The target was a DUF342 domain-containing protein from Paenibacillus.

Target sequence: MYESTREPQQADMKLVGNSTANGGAFRNVSITGDVEIGGDVDCRSFKCTGNADVDGSLQSGELKTTGNLAVKGSLESARIRVTGDLDIKGALTGEEIHIFGGCTVKAGIQGEQFHLKGSLQSEGMLNAEHVDIRLLGRSAIGEIVGGRVEVKLHATHKWVLWLPYRESPELVANVIEGDHVYLENTIAQTVRGGQVTIGPNCRIELVEYRTGFHQDSRSEVVRSVWHSET

Starting minibinder sequence: MRVELRRGDVVYEIDLRLRDDGRIEVVVEATRRGRRRRVRETYPPPFDSETLEALAEAVKRLDLSEIFSPRMLAGKIIRLAMRVRRERR

Computed backbone of the complex, before any changes:
């Protein structure tokens, strides 16, 4: 029998232009323009075209931003899609996280699917079943713990490489762990996994592997240790 | 929720129960070559990196073999805990 407790129907919040609003509980939040929201936001759907600054934590069923979103607390949403910049001072939690642009998260990132085309800045841990990072700029993460972890140089159009002051698109990490790990353009202290494949332009101090290890000749791995114990 | 994982010749049985107060009870039982070890832990939300580190240390106490990556096991358990919490909403 389905006898769920239904929340009272919440009002939509629609903000257009340059405005401010209080936090609260809403059904759909729709923002076009430059908006500051004071306080926590809980909604079913959060959609922003432009710039939003949430002075609190943000929780939704889905979130879509074209532009810039800054959250002073934590962001939790089952489905996250951002084109532009995402700046989270707390933690980022979701199930499916897709970001095209810059992602800065002060604390950790947790999810099932983490897809990023761009750059990542975090000192915390990225914990996800699938990690797919396509580098377009300098990136840093404290640690990655995953099932399948893939870090690649993004397939770039020629004009992207010609942008002035563009830094090398490298990922710097302390530890990267996964059942299957493939890395390009990565500098790490330790990479651990079942199957570890080190592609071009990596510098790894230590690789620990269980089932396989392959290394591109254009990368440096100082030590590798095979754990043949099953 | 109960989940079985295999790493080499070790079988992990992971039992997760979300309490009414939001805490997650975690029971991990590892079996290798007939030997069995068990850990039981309870963690408050938000099941963050501190929780992952604490769980990683706890699963080292299973002491059946060198756990190739205690942090990978802890990470998978934390992801399962997050799924349990989301499914209860």

Nothing was measured in the laboratory; every structure and outcome below is a computed prediction.

The first variant carried I67L/G75A. The binder's I67, in a loop, had no steady contact with the target, while G75, in the second helix, made a backbone hydrogen bond to target N127. The pair was judged neutral for predicted binding and was not kept. L67 found no lasting partner, whereas A75 preserved the hydrogen bond and packed its methyl group against target V145. Binder R71, meanwhile, stopped packing on target E177, so gains and losses may have balanced.

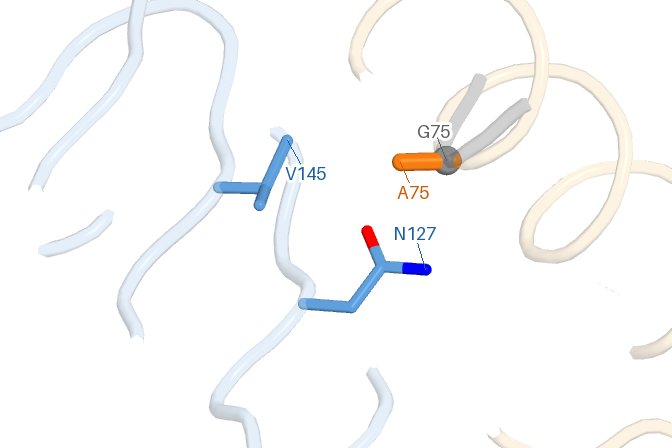
G75A beside target N127 and V145, with the old side chain in gray, the new one in orange and target residues in blue. Here and below, any dashes link polar atoms that lie close in one sampled model; the description keeps to bonds found in a majority of the models.

The replacement M72F altered a methionine in the second helix that lay against target E177, G178 and D179. The modelled hold on the target became looser, and the starting design stood. The phenylalanine settled on target G146 and G147 instead, and binder R71 lost its salt bridge to E177. In this setting the rigid ring apparently failed to take the methionine's place and disturbed its neighbor.

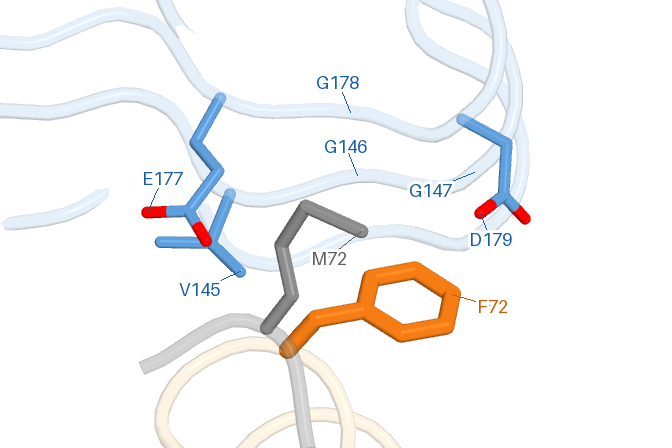
M72F with target V145, G146, G147, E177, G178 and D179.

G8K/M72D changed the same methionine along with G8, a loop residue with no steady target contact. This variant was expected to bind less tightly and was set aside. K8 gained no partner, and D72 gave up the methionine's packing while bringing a negative charge close to target D179. Repulsion between the aspartates is a plausible cause, although the lysine's effect was not tested separately.

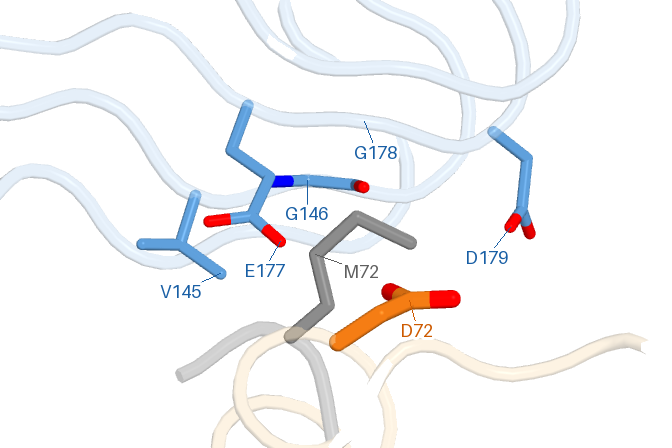
M72D with target V145, G146, E177, G178 and D179.

Next, I67L was made alone, at the loop position where isoleucine had no lasting partner. In the predictions it performed on a par with the starting design, which remained the best design so far. The leucine packed on target E229, while the salt bridge from binder R85 to target E76 disappeared. Moving a branch along the side chain seemed to offer no net benefit here.

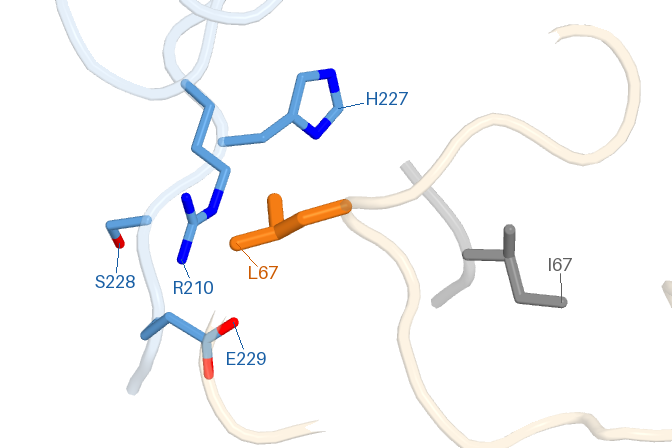
I67L with target R210, H227, S228 and E229, the old binder laid onto the new pose.

L52I replaced a leucine in the first helix that packed on target M125. Computationally this looked like an upgrade, and it became the best design so far. The isoleucine kept M125 and also reached target N127, although the bridge from binder R85 to target E76 was again absent. Isoleucine branches closer to the backbone than leucine, and that shape probably fitted this surface better without sacrificing hydrophobic character.

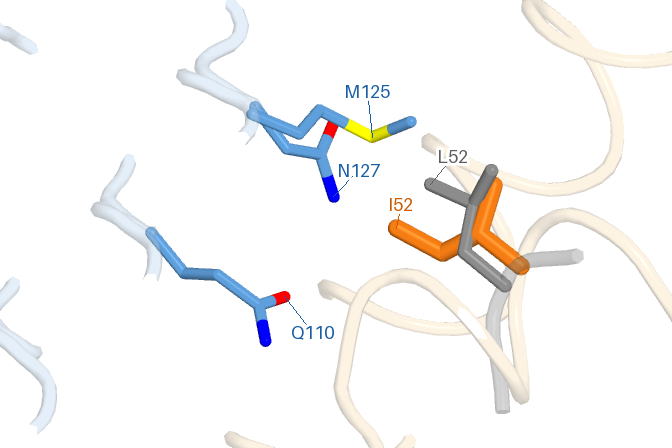
L52I with target Q110, M125 and N127.

I67L was then made on the design containing I52, in which I67 still lacked a steady target contact. Its predicted effect on binding was neutral, and it was not retained. The leucine did not engage the target either, consistent with little changing when one unengaged hydrophobic residue replaces another.

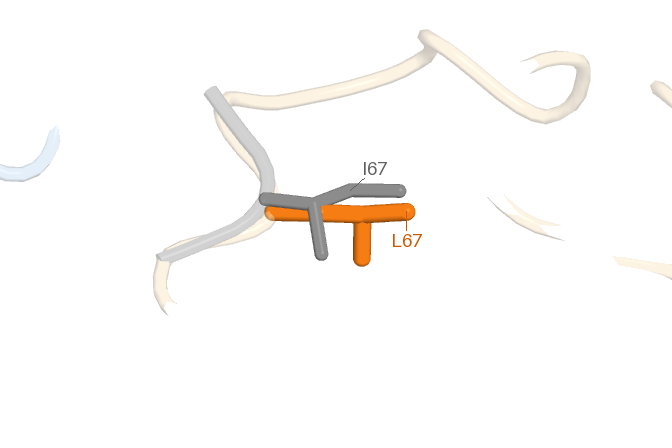
I67L, with no target residue close enough to be drawn.

R71F replaced an arginine in the second helix that packed on target M125 and E177, formed a salt bridge with E177 and lay near the like-charged R192. The predicted hold was far looser than that of the best design so far, and the arginine stayed. Phenylalanine packed on M125, V145 and E177 but could form no salt bridge, and binder F68 lost contact with target R210. Nonpolar packing was apparently a poor substitute for a positive charge beside the target's E143 and E177.

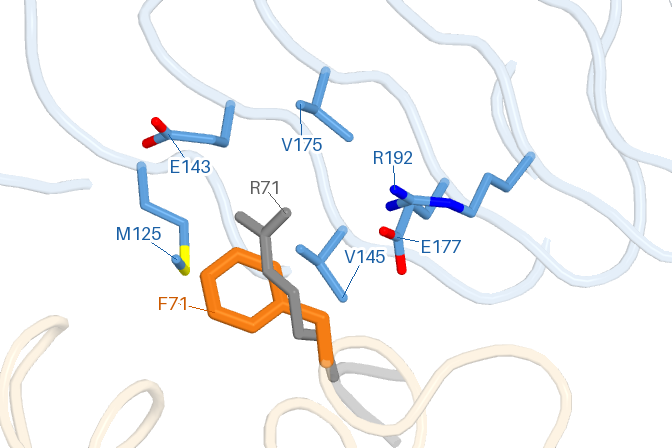
R71F with target M125, E143, V145, V175, E177 and R192.

In R7D/G75A, the binder's R7, on the first strand, had been paired with target D179, and G75 had its backbone hydrogen bond to target N127. The variant was predicted to bind more tightly, and both replacements were carried forward. D7 formed a salt bridge with target R210, while A75 kept the hydrogen bond and added packing on V145. Binder R85 and R86 gained bridges to target E76 and E112, respectively, and R71 lost its bridge to E177. Either the new charge pairing or the snugger helix could have helped, since neither replacement was tested alone.

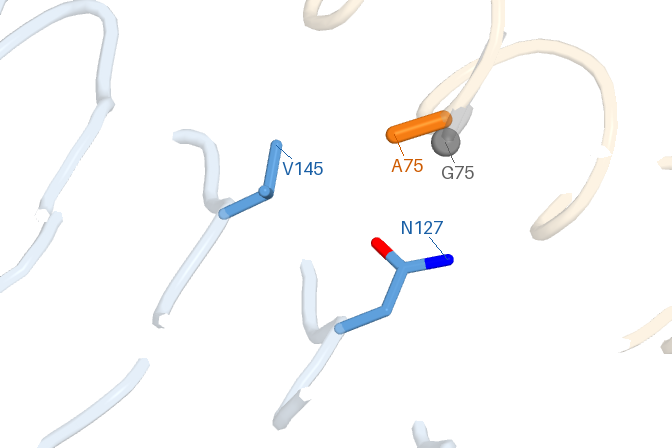
G75A with target N127 and V145.

P46K/A75G changed a loop proline that only grazed target Q110 and removed the methyl group resting on target V145. It performed far worse in the predictions than the best design so far, which was left unchanged. K46 had no steady partner, and G75 retained the bond to N127 but lost V145. Proline restrains a loop and alanine favors a helix more than glycine does, so added flexibility at either site may have compounded the lost packing.

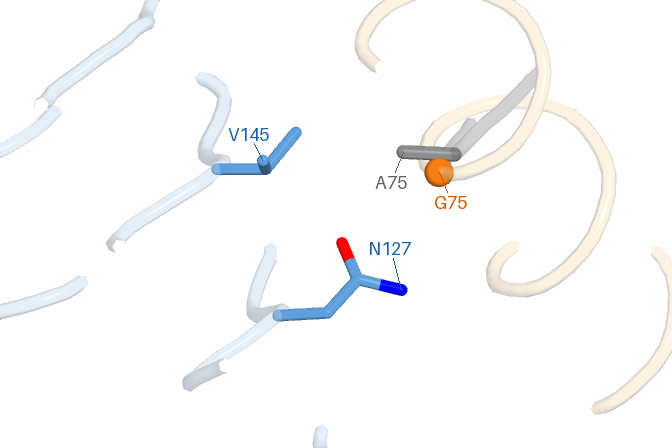
A75G with target N127 and V145.

S49E/P70E introduced two glutamates. Binder S49, in the first helix, had packed on target M125, while P70, in the second, had no steady contact. The computed result was a downgrade, and neither was kept. E49 still touched M125 but sat near target E143, and E70 found no partner. Charge repulsion in this pose may have contributed, as may the loss of a proline near the start of a helix.

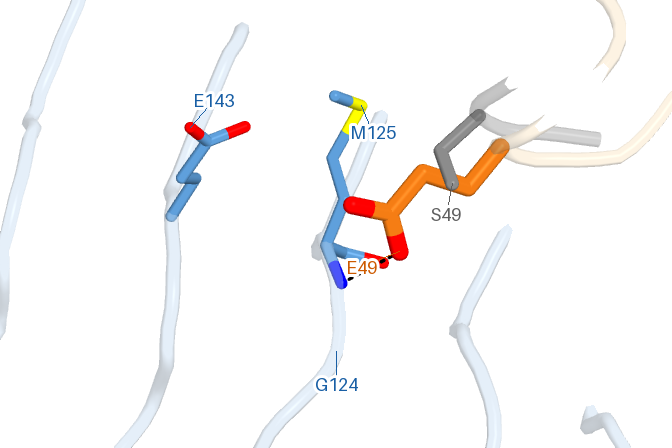
S49E with target G124, M125 and E143.

I67L/M72F was made on the design now containing D7, I52 and A75. Binder I67 remained unengaged, and M72 lay on target E177, G178 and D179. The pair was judged a winner for predicted binding and became the best design so far. L67 packed on target E208, Y209, R210 and H227, and F72 on V145, E177 and G178. Between them, binder F68 gained target G178 and S69 made a backbone hydrogen bond to E177, while the adjacent E66 bridged to R210. Binder S49 no longer touched target M125.

Separately, in earlier backgrounds, I67L had been neutral and M72F unfavorable. Here the loop and helix seemed to settle together, perhaps aided by the intervening replacements. The value of a side chain can thus depend on its neighbors.

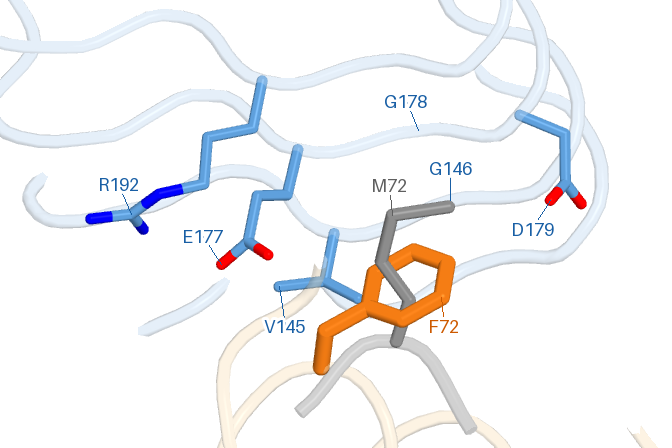
M72F with target V145, G146, E177, G178, D179 and R192.

S49E/L80D altered one residue in each helix, neither of which now had a steady target contact. The modelled hold became far looser, and the variant was dropped. Neither acidic residue engaged the target, and binder F68 lost its packing on target G178, which hardly explained so large an effect. If L80 helped form the binder's hydrophobic core, an aspartate there could have unsettled the fold.

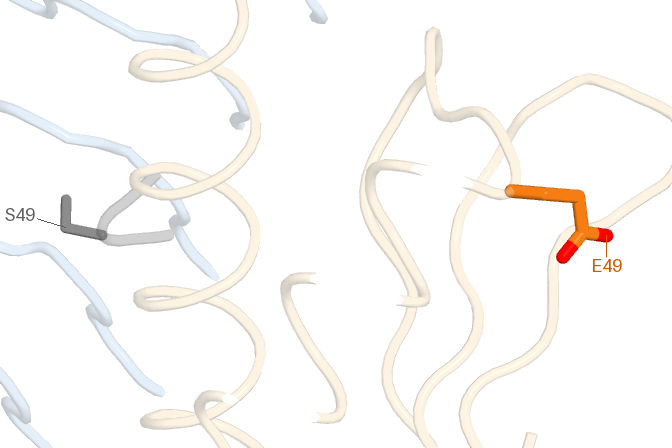
S49E, with the old binder laid onto the new pose and no target residue close enough to be drawn.

S49E/I78L again changed the unengaged serine, this time with an isoleucine in the second helix that brushed target Q110. The variant was expected to bind about as tightly as the best design so far and was not adopted. E49 packed on target G108 and hydrogen-bonded to the backbone of M125, while L78 packed on Q110. These extra contacts brought no net gain. The tolerance of E49 here did, however, point toward L80D as the likelier source of the preceding loss.

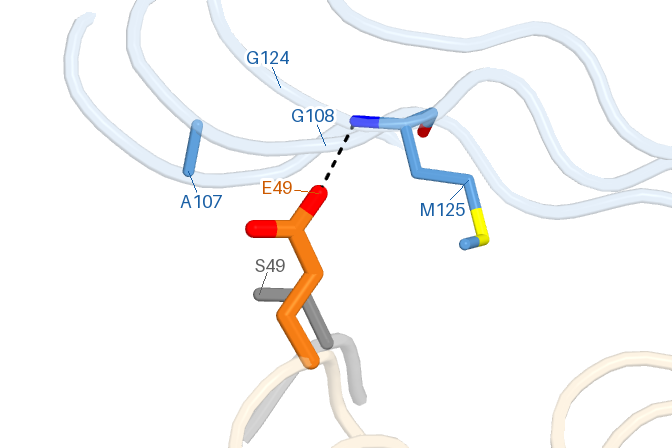
S49E with target A107, G108, G124 and M125.

E13D shortened an acidic residue on the binder's second strand that had no steady contact with the target. Its predicted performance matched the best design so far, and E13 was retained. The aspartate was equally unengaged, so neither the charge nor the interface had much reason to change.

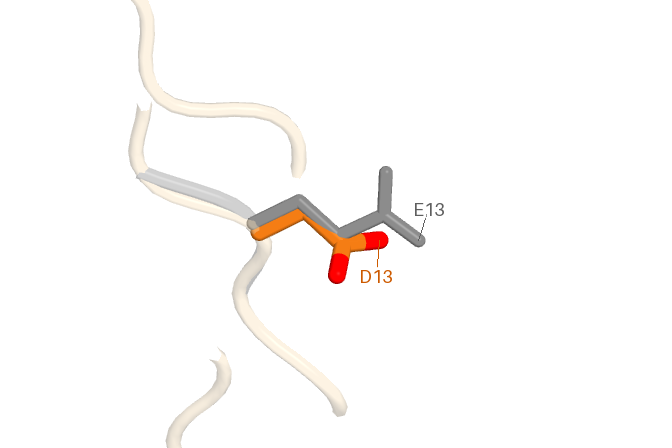
E13D, with no target residue near enough to be drawn.

R85Y/R89H replaced two arginines near the binder's C terminus. R85, in the second helix, formed a salt bridge with target E76, which the terminal R89 only skimmed. In silico the change made little difference, and the arginines stayed. Neither Y85 nor H89 held a steady contact with the target. The bridge to E76 had come and gone in earlier variants, and it probably contributed little.

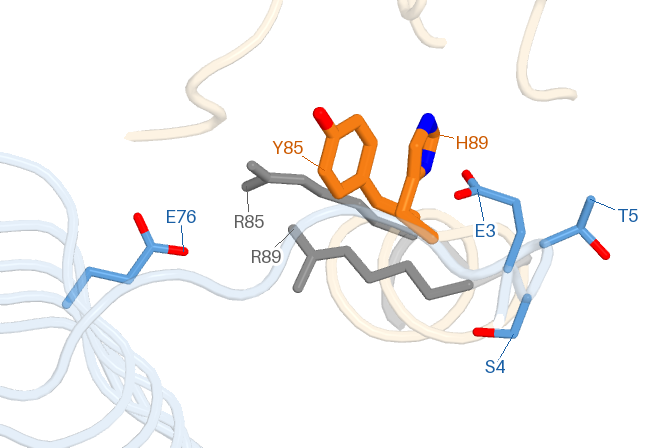
R85Y and R89H with target E3, S4, T5 and E76.

F72I replaced the ring that packed on target V145, E177 and G178. It was judged a loser for predicted binding, so F72 remained. Isoleucine kept E177 and G178 but missed V145. Elsewhere, binder I52 lost target M125, E66 lost its bridge to R210 and L67 lost E208. In this background the larger, flatter phenylalanine seemed both to cover the surface and to support the contacts around it.

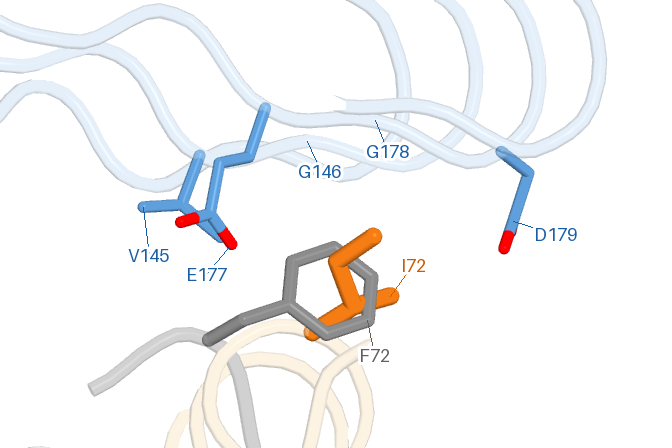
F72I with target V145, G146, E177, G178 and D179.

I78R put a long, charged side chain where isoleucine had lightly touched target Q110. The predicted hold was far looser, and the replacement was rejected. R78 packed on Q110 and hydrogen-bonded to it, but the binder shifted on the target. Despite some new loop contacts, binder F47 lost its backbone bond to Q110, I52 lost M125 and E66 lost R210. Since leucine had been tolerated here alongside S49E, the position probably suited a compact hydrophobic residue, with arginine gaining its local bond at the expense of the wider fit.

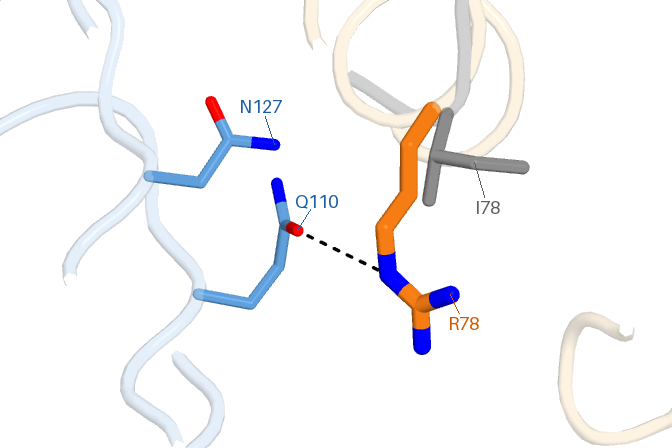
I78R with target Q110 and N127.

The best design overall carried R7D/L52I/I67L/M72F/G75A. It was predicted to bind far better than the starting design, with a confidently modelled interface.

Final sequence: MRVELRDGDVVYEIDLRLRDDGRIEVVVEATRRGRRRRVRETYPPPFDSETIEALAEAVKRLDLSELFSPRFLAAKIIRLAMRVRRERR

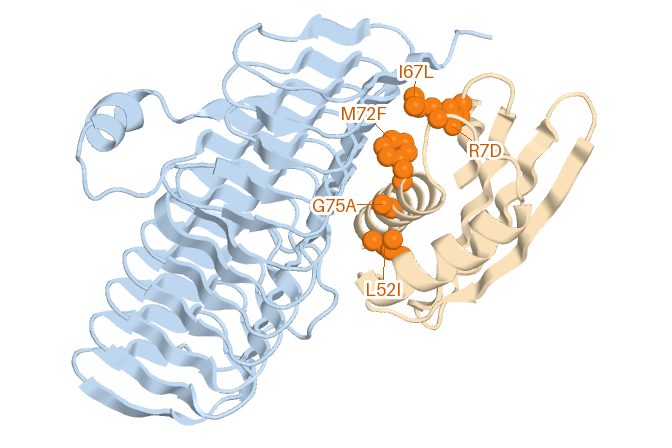
The final complex, with the target in pale blue, the binder in pale orange and side chains that differ from the start as orange spheres.

For this target, the predictions favored closely fitted nonpolar side chains across the strands: isoleucine at binder position 52 against target M125, and alanine at 75 with phenylalanine at 72 against V145. The ring also covered target E177 and G178, and was favored only in the later design, where binder L67 lay against target E208, Y209, R210 and H227 and F68 against G178 and G193. Hydrogen bonds from binder F47, S69 and A75 to target Q110, E177 and N127, respectively, accompanied this packing.

Charges were best matched to their surroundings. The predictions favored keeping arginine at binder position 71, finally paired with target E143. The best design also placed R79, R83 and R86 along the target's E129, E112 and E95, and D7 and E66 by target R210, although these were not tested individually. The bridge from binder R85 appeared dispensable. The clearest things to avoid were an aromatic ring at 71, arginine at 78 and, in the final background, isoleucine at 72. Paired replacements also cautioned against aspartate at 72 or 80, glycine at 75, and loss of the prolines at 46 and 70.